Side-chain swaps in a minibinder against a Hyphomicrobiales protein

Our target was the protein required for attachment to host cells, from Hyphomicrobiales.

Here is the target sequence: MSSHGIPWKGWVVVCDGSKALMLRNEGDDELINLQVVEVDEEKHAATHEMGTDRPGRVQESAVTGRSAVEQTDWHERAEIEFLGRVAEKLDAMIDSHDIKHLVLVAPPRALGRIREQLTDKVKNVIDTEIDKDLTNLPVDQIEKHVTA

And here is the starting binder: PDVFEATFERYLAALAEPDEGLSEEERERRRERAFRMLESRLQNAYFLQYGGDLDGYPAVAARYGVPQ

Folding the sequences together gives this model.
């Protein structure tokens, strides 16, 4: 019984709203061995710097959207834009790495956001989607989750 | 010990596992598998530690006897 049988040279992409790991299986479908090929990471303005000691602040007329609510909206937009760039990179990597099989791993919100931006080319090679946040795990733990 | 040395020690531990009753083919497969895991794990550790930059990885590879 093979749960997620990732073939030799199959790919695993693990992302969230600010980080993506592009991994390739150098092992076979019985014994996974993921190698990191690329890491993309985007820094966003830290929310704690923007929200510290300013509850209930209203200053819309002179400053472009610096309220706590608007700062949250910018963070979300930055995540959507990051995931759009990941989607574009995946499209290019299909050709440059001859990707035929891909497992996409992301938490539910990021998975929904990236899915809306994926090309048909990328969607056609996605074998499995896993709705987990694994971006901060060591690779051997990522392997356990994708082969469970 | 740093992450590279810890990775190498896991490789040595894999080689030291009892192999009584294994054929020579099974022993060779086990050694090859352990070496490929070492190779991949060292590269992964370097790549992640240095933000996707592999310029210094050849020195780590040479230290532990793995191909670049």

Every structure and effect described here came from a computed model, not a measurement.

The first candidate carried Asn44Met, in the binder's second helix. Asn44 hydrogen-bonded to the backbone of target Leu34 and Val36 and lay against Gln35, Val36 and Val139. Introduced into the binder, the swap gave a lower predicted affinity. No reliable bound structure emerged, probably because a methionine side chain cannot make those bonds. The starting design remained the parent, meaning the best so far, on which the next candidate was built.

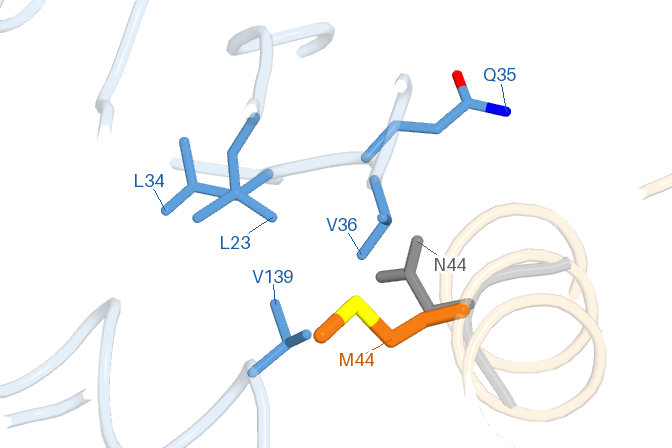
Asn44Met laid onto the parent's pose, with the old side chain gray, the new one orange, and target residues including Leu34 and Val36 blue. These views use one predicted model apiece and draw its polar contacts as dashes; the text follows the consensus of the predictions, so the two can differ.

Next came Arg33Gly, on the same helix, where the arginine rested on target Leu31. Incorporating it was predicted to reduce affinity. The binder's placement became uncertain; glycine presumably gave up that contact and may have loosened the helix.

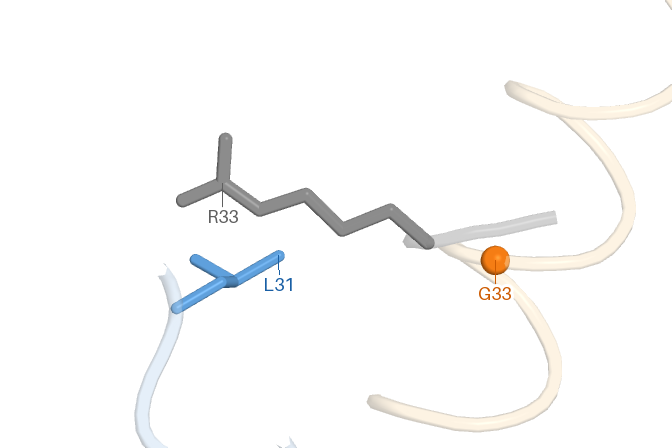
Arg33Gly beside target Leu31.

Met37Ser and Asn44Ser came together, replacing a methionine that touched target Asn33 and the backbone-binding asparagine. Following these swaps, the modelled complex showed impaired binding. Its geometry was unsettled. Serine may be too short to reach the target strand, though either swap could have been responsible.

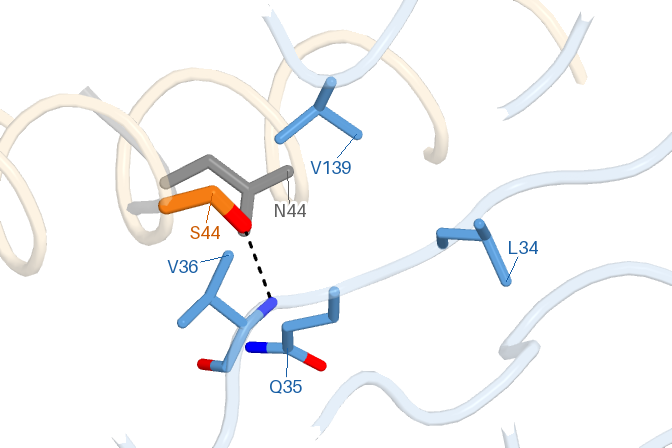
Asn44Ser with target Leu34, Gln35, Val36 and Val139.

Another candidate paired Gln43Leu with Asn44Phe. Gln43 hydrogen-bonded to target Gln35, right beside the backbone held by Asn44. The predicted effect was far weaker binding. The model found no convincing arrangement, perhaps because neighbouring hydrogen-bonding side chains had both become nonpolar.

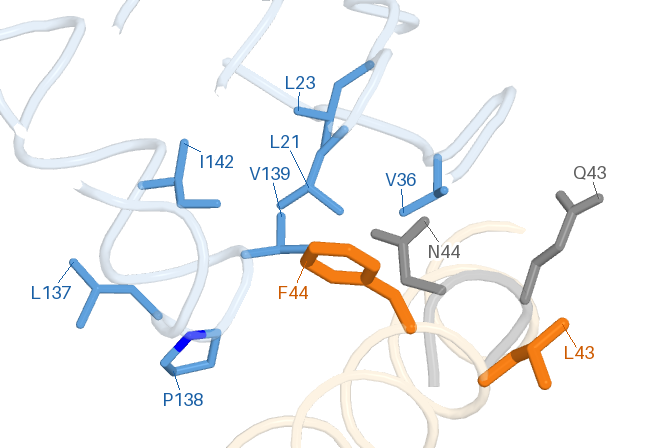
Gln43Leu and Asn44Phe with target Leu21, Leu23, Val36 and Val139.

Arg33Phe with Asn44Ile changed the residues facing target Leu31 and the Leu34 to Val36 strand. Our model suggested that the pair greatly hindered recognition of the target. No new contacts could be trusted. Isoleucine's inability to bond to the strand was a plausible cause, with the phenylalanine's share unknown.

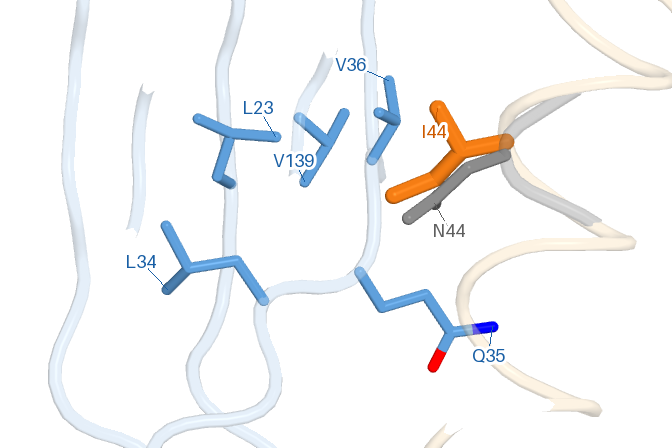
Asn44Ile laid onto the parent's pose, near target Leu34, Gln35 and Val36.

Then Asn44Phe was tried alone, again replacing the amide bonded to the target backbone. Within the binder, this change decreased predicted affinity. The complex was poorly defined, suggesting that a ring could not substitute for hydrogen bonds. The computed loss was smaller than when Gln43Leu accompanied it, so that leucine probably added its own cost.

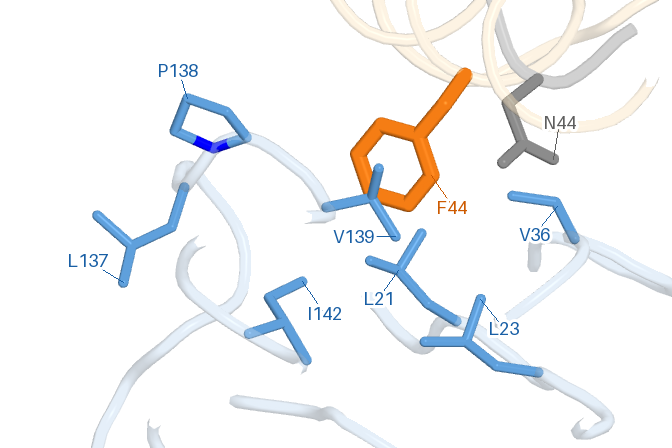
Asn44Phe with target Leu21, Val36, Val139 and Ile142.

Arg33Met and Asn44Val revisited the contacts with target Leu31 and the strand backbone. Introduced together, they gave a severely compromised computed affinity. The binder had no dependable placement. Valine, like isoleucine, lacks a polar group and suits helices poorly, and either property may have contributed.

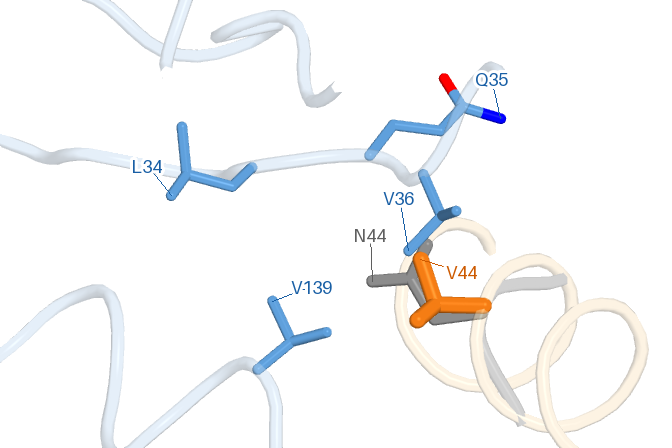
Asn44Val laid onto the parent's pose, near target Leu34, Val36 and Val139.

The next candidate combined Met37His and Arg41Asn on the second helix. Met37 leaned on target Asn33, and Arg41 formed a salt bridge with target Glu143. Incorporating both was predicted to boost affinity, and this became the parent. His37 still touched Asn33 and added hydrogen bonds to Glu143 and the backbone of target Ile32, while Asn41 met target Asp140. Elsewhere, binder Arg10 reached target Pro138, and Asn44 lost its contact with target Gln35. The new bonds plausibly outweighed the lost salt bridge.

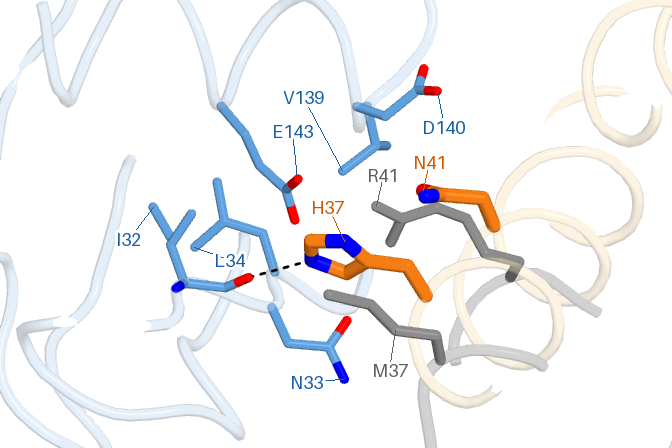
Met37His and Arg41Asn with target Ile32, Asn33, Asp140 and Glu143.

Leu48Tyr, farther along that helix, replaced a leucine lying against target Val36. Following the swap, the complex showed greatly impaired binding in the prediction. No clear binding mode remained; tyrosine may have been too bulky or too polar for that hydrophobic spot.

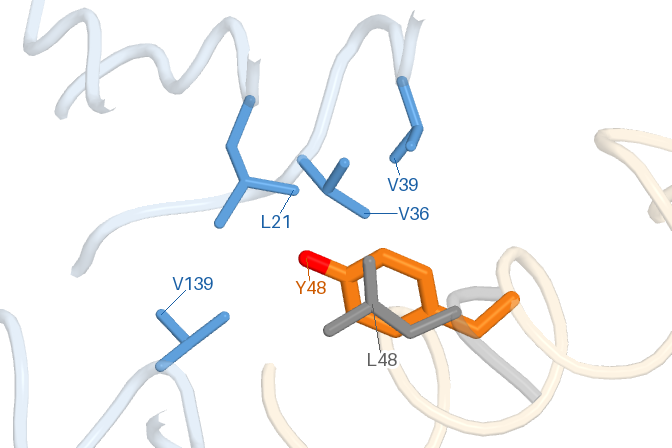
Leu48Tyr with target Leu21, Val36, Val39 and Val139.

Asn41Lys came with Phe47His. Asn41 touched target Asp140, and Phe47 covered the target from Val36 through Val39. Binding was expected to get much weaker. The model could not place the binder with confidence. Histidine may have been too polar for the valines, but its effect could not be separated from the lysine's.

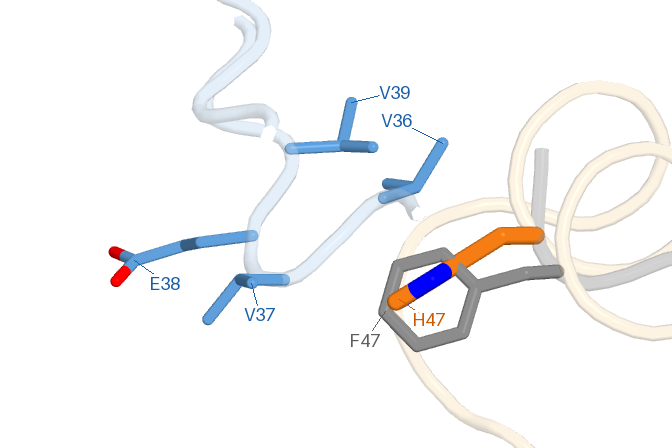
Phe47His with target Val36, Val37, Glu38 and Val39.

Arg33Pro and Asn41Glu replaced the residues touching target Leu31 and Asp140. Our model suggested that they strongly hindered recognition. Without a trustworthy structure, we could only infer that proline disturbed the helix, or that glutamate was repelled by target Asp140 and Glu143.

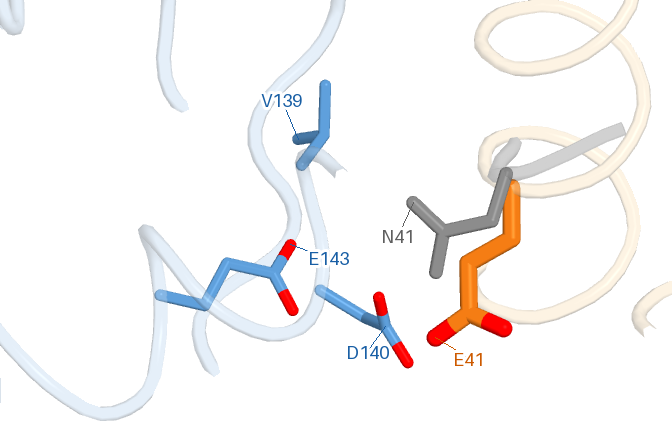
Asn41Glu with target Val139, Asp140 and Glu143.

Asn41Leu and Asn44Gln altered one asparagine next to target Asp140 and another bonded to the target strand. These changes sharply decreased the binder's predicted affinity. The docking was uncertain. Glutamine kept the amide, but its extra carbon may have misplaced it, and leucine may have been unsuited to an acidic neighbour.

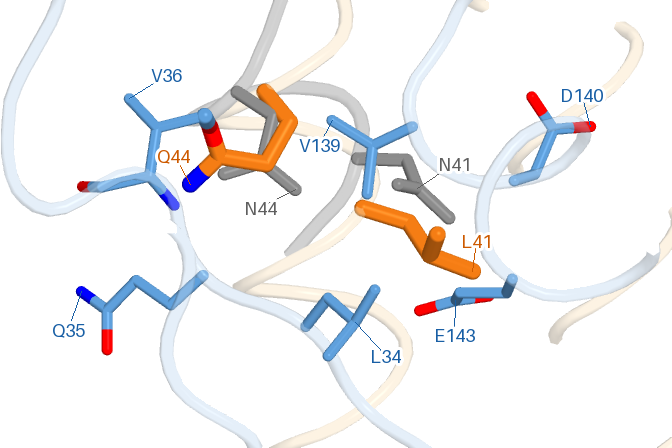
Asn41Leu and Asn44Gln with target Leu34, Val36, Asp140 and Glu143.

Then came Ser40Thr with Gln43Lys. In the parent, Ser40 hydrogen-bonded to target Asn33 and Gln35, and Gln43 also bonded to Gln35. Introduced into the binder, the pair gave an improved predicted affinity and was carried forward. Thr40 kept the bond to Asn33 and nestled against both Asn33 and Gln35, whereas Lys43 made no lasting contact with the target. Threonine's extra methyl group may have tightened the fit, although neither swap was tested alone.

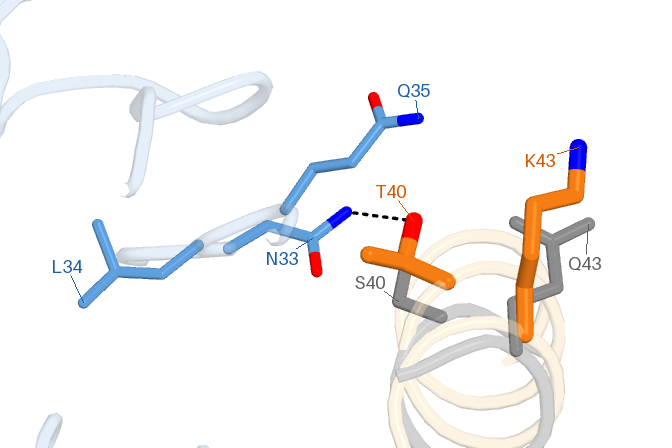
Ser40Thr and Gln43Lys with target Asn33, Leu34 and Gln35.

Asn44Asp was paired with Phe47Tyr. Asn44 still held the backbone of target Leu34 and Val36, and Phe47 now sat on target Val36 and Val39. Incorporating these swaps was predicted to reduce affinity greatly. No credible complex was obtained. Aspartate has asparagine's shape but cannot donate a hydrogen bond, which could explain the loss, though tyrosine's hydroxyl may also have mattered.

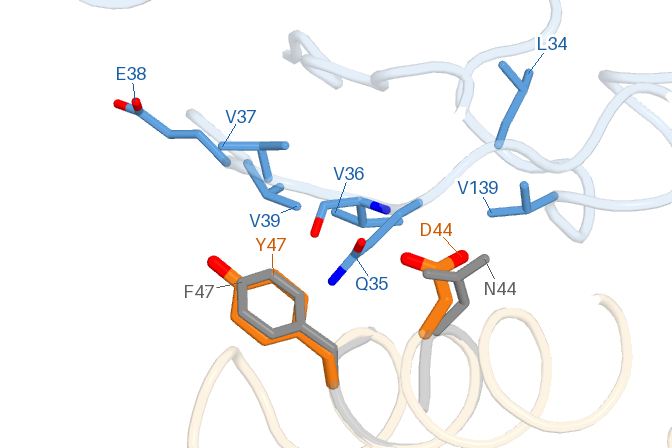
Asn44Asp and Phe47Tyr laid onto the parent's pose, along target Leu34 to Val39.

His37Met put the starting residue back where histidine touched target Asn33 and hydrogen-bonded to target Glu143. Following this single swap, the modelled complex showed far poorer binding. Methionine touched only Asn33, and binder Arg10 no longer pressed against target Asp140. This suggested that histidine's polar contact had been an important part of the earlier gain.

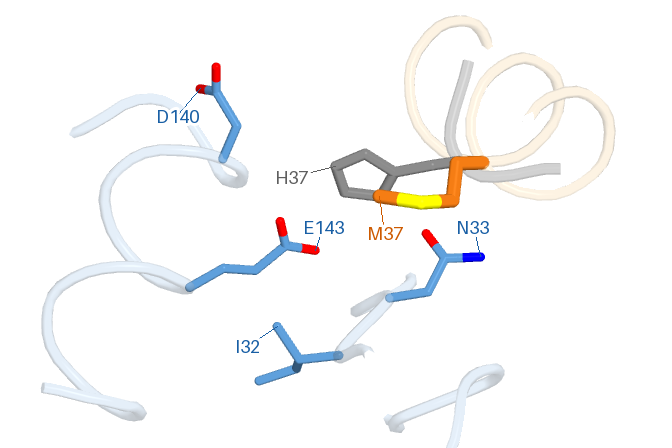
His37Met with target Ile32, Asn33, Asp140 and Glu143.

Another candidate combined His37Met with Arg10Glu, in the first helix. Arg10 formed a salt bridge with target Asp140, near the bond from His37 to target Glu143. The predicted effect was much weaker binding than the parent's. This time the binder's position was unresolved. Glutamate might have repelled Asp140, but His37Met had already been costly alone.

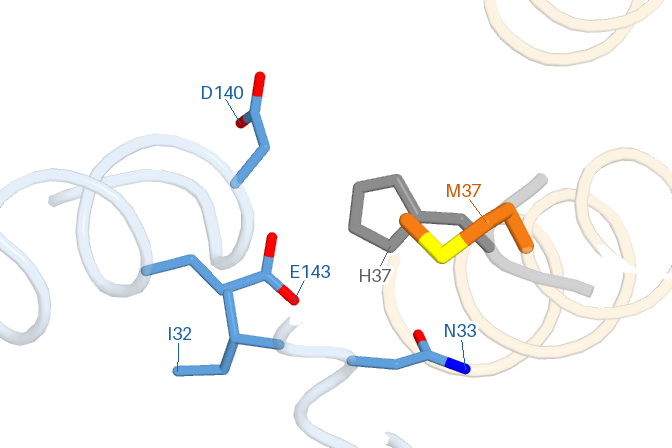
His37Met in the paired candidate, with target Asn33, Asp140 and Glu143.

Phe47Ile replaced the ring lying over target Val36 and Val39. Our model suggested that it enhanced recognition of the target, and it was kept. Ile47 touched only Val36, so the contacts did not explain the gain. A compact, nonpolar side chain may simply have fitted more easily.

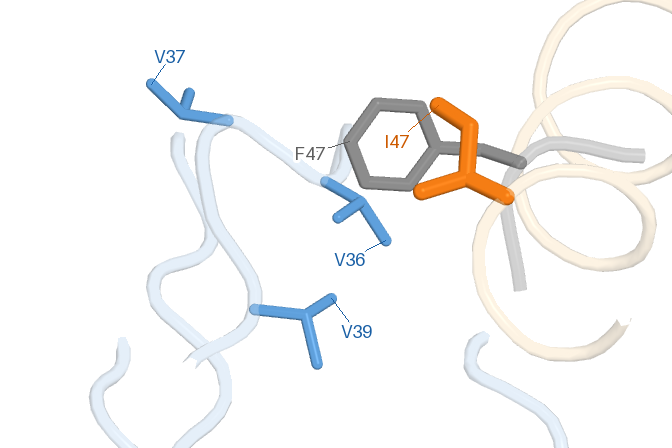
Phe47Ile with target Val36, Val37 and Val39.

That candidate was the best overall, carrying Met37His, Ser40Thr, Arg41Asn, Gln43Lys and Phe47Ile. It had a confidently modelled interface and was predicted to bind far better than the starting design.

Here is its sequence: PDVFEATFERYLAALAEPDEGLSEEERERRRERAFRHLETNLKNAYILQYGGDLDGYPAVAARYGVPQ

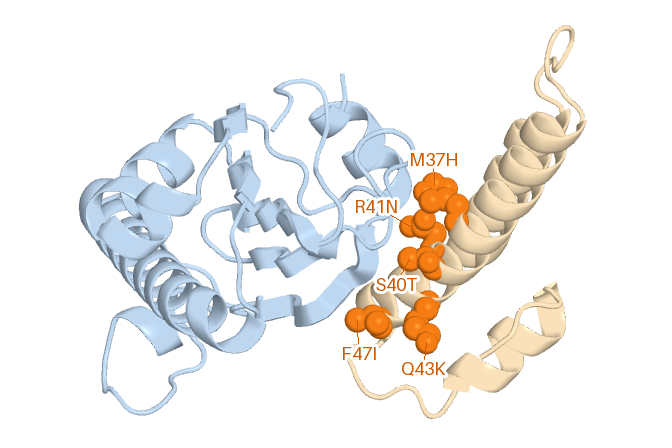
The whole final complex, with the target pale blue, the binder pale orange, and side chains that differ from the start as orange spheres.

So what did this target want from a binder? The predictions favored a helix presenting Asn44 to the backbone of target Leu34 and Val36; every candidate that replaced it fared worse, whether the swap came alone or with another. At the target's acidic patch, they favored His37 bonding to Glu143, with a small, neutral Asn41 and a positive Arg10 beside Asp140. Of these, only the histidine was tested separately.

Around that polar centre, they favored binder Arg33 on target Leu31, Thr40 against target Asn33 and Gln35, and aliphatic Ile47 and Leu48 near target Val36. Binder position 43 did not need a steady contact. The predictions argued directly against glycine at binder position 33, methionine at 37, large nonpolar residues at 44 and tyrosine at 48. More tentatively, from paired swaps, they discouraged proline at 33, polar rings at 47, and negative charges facing the acidic patch.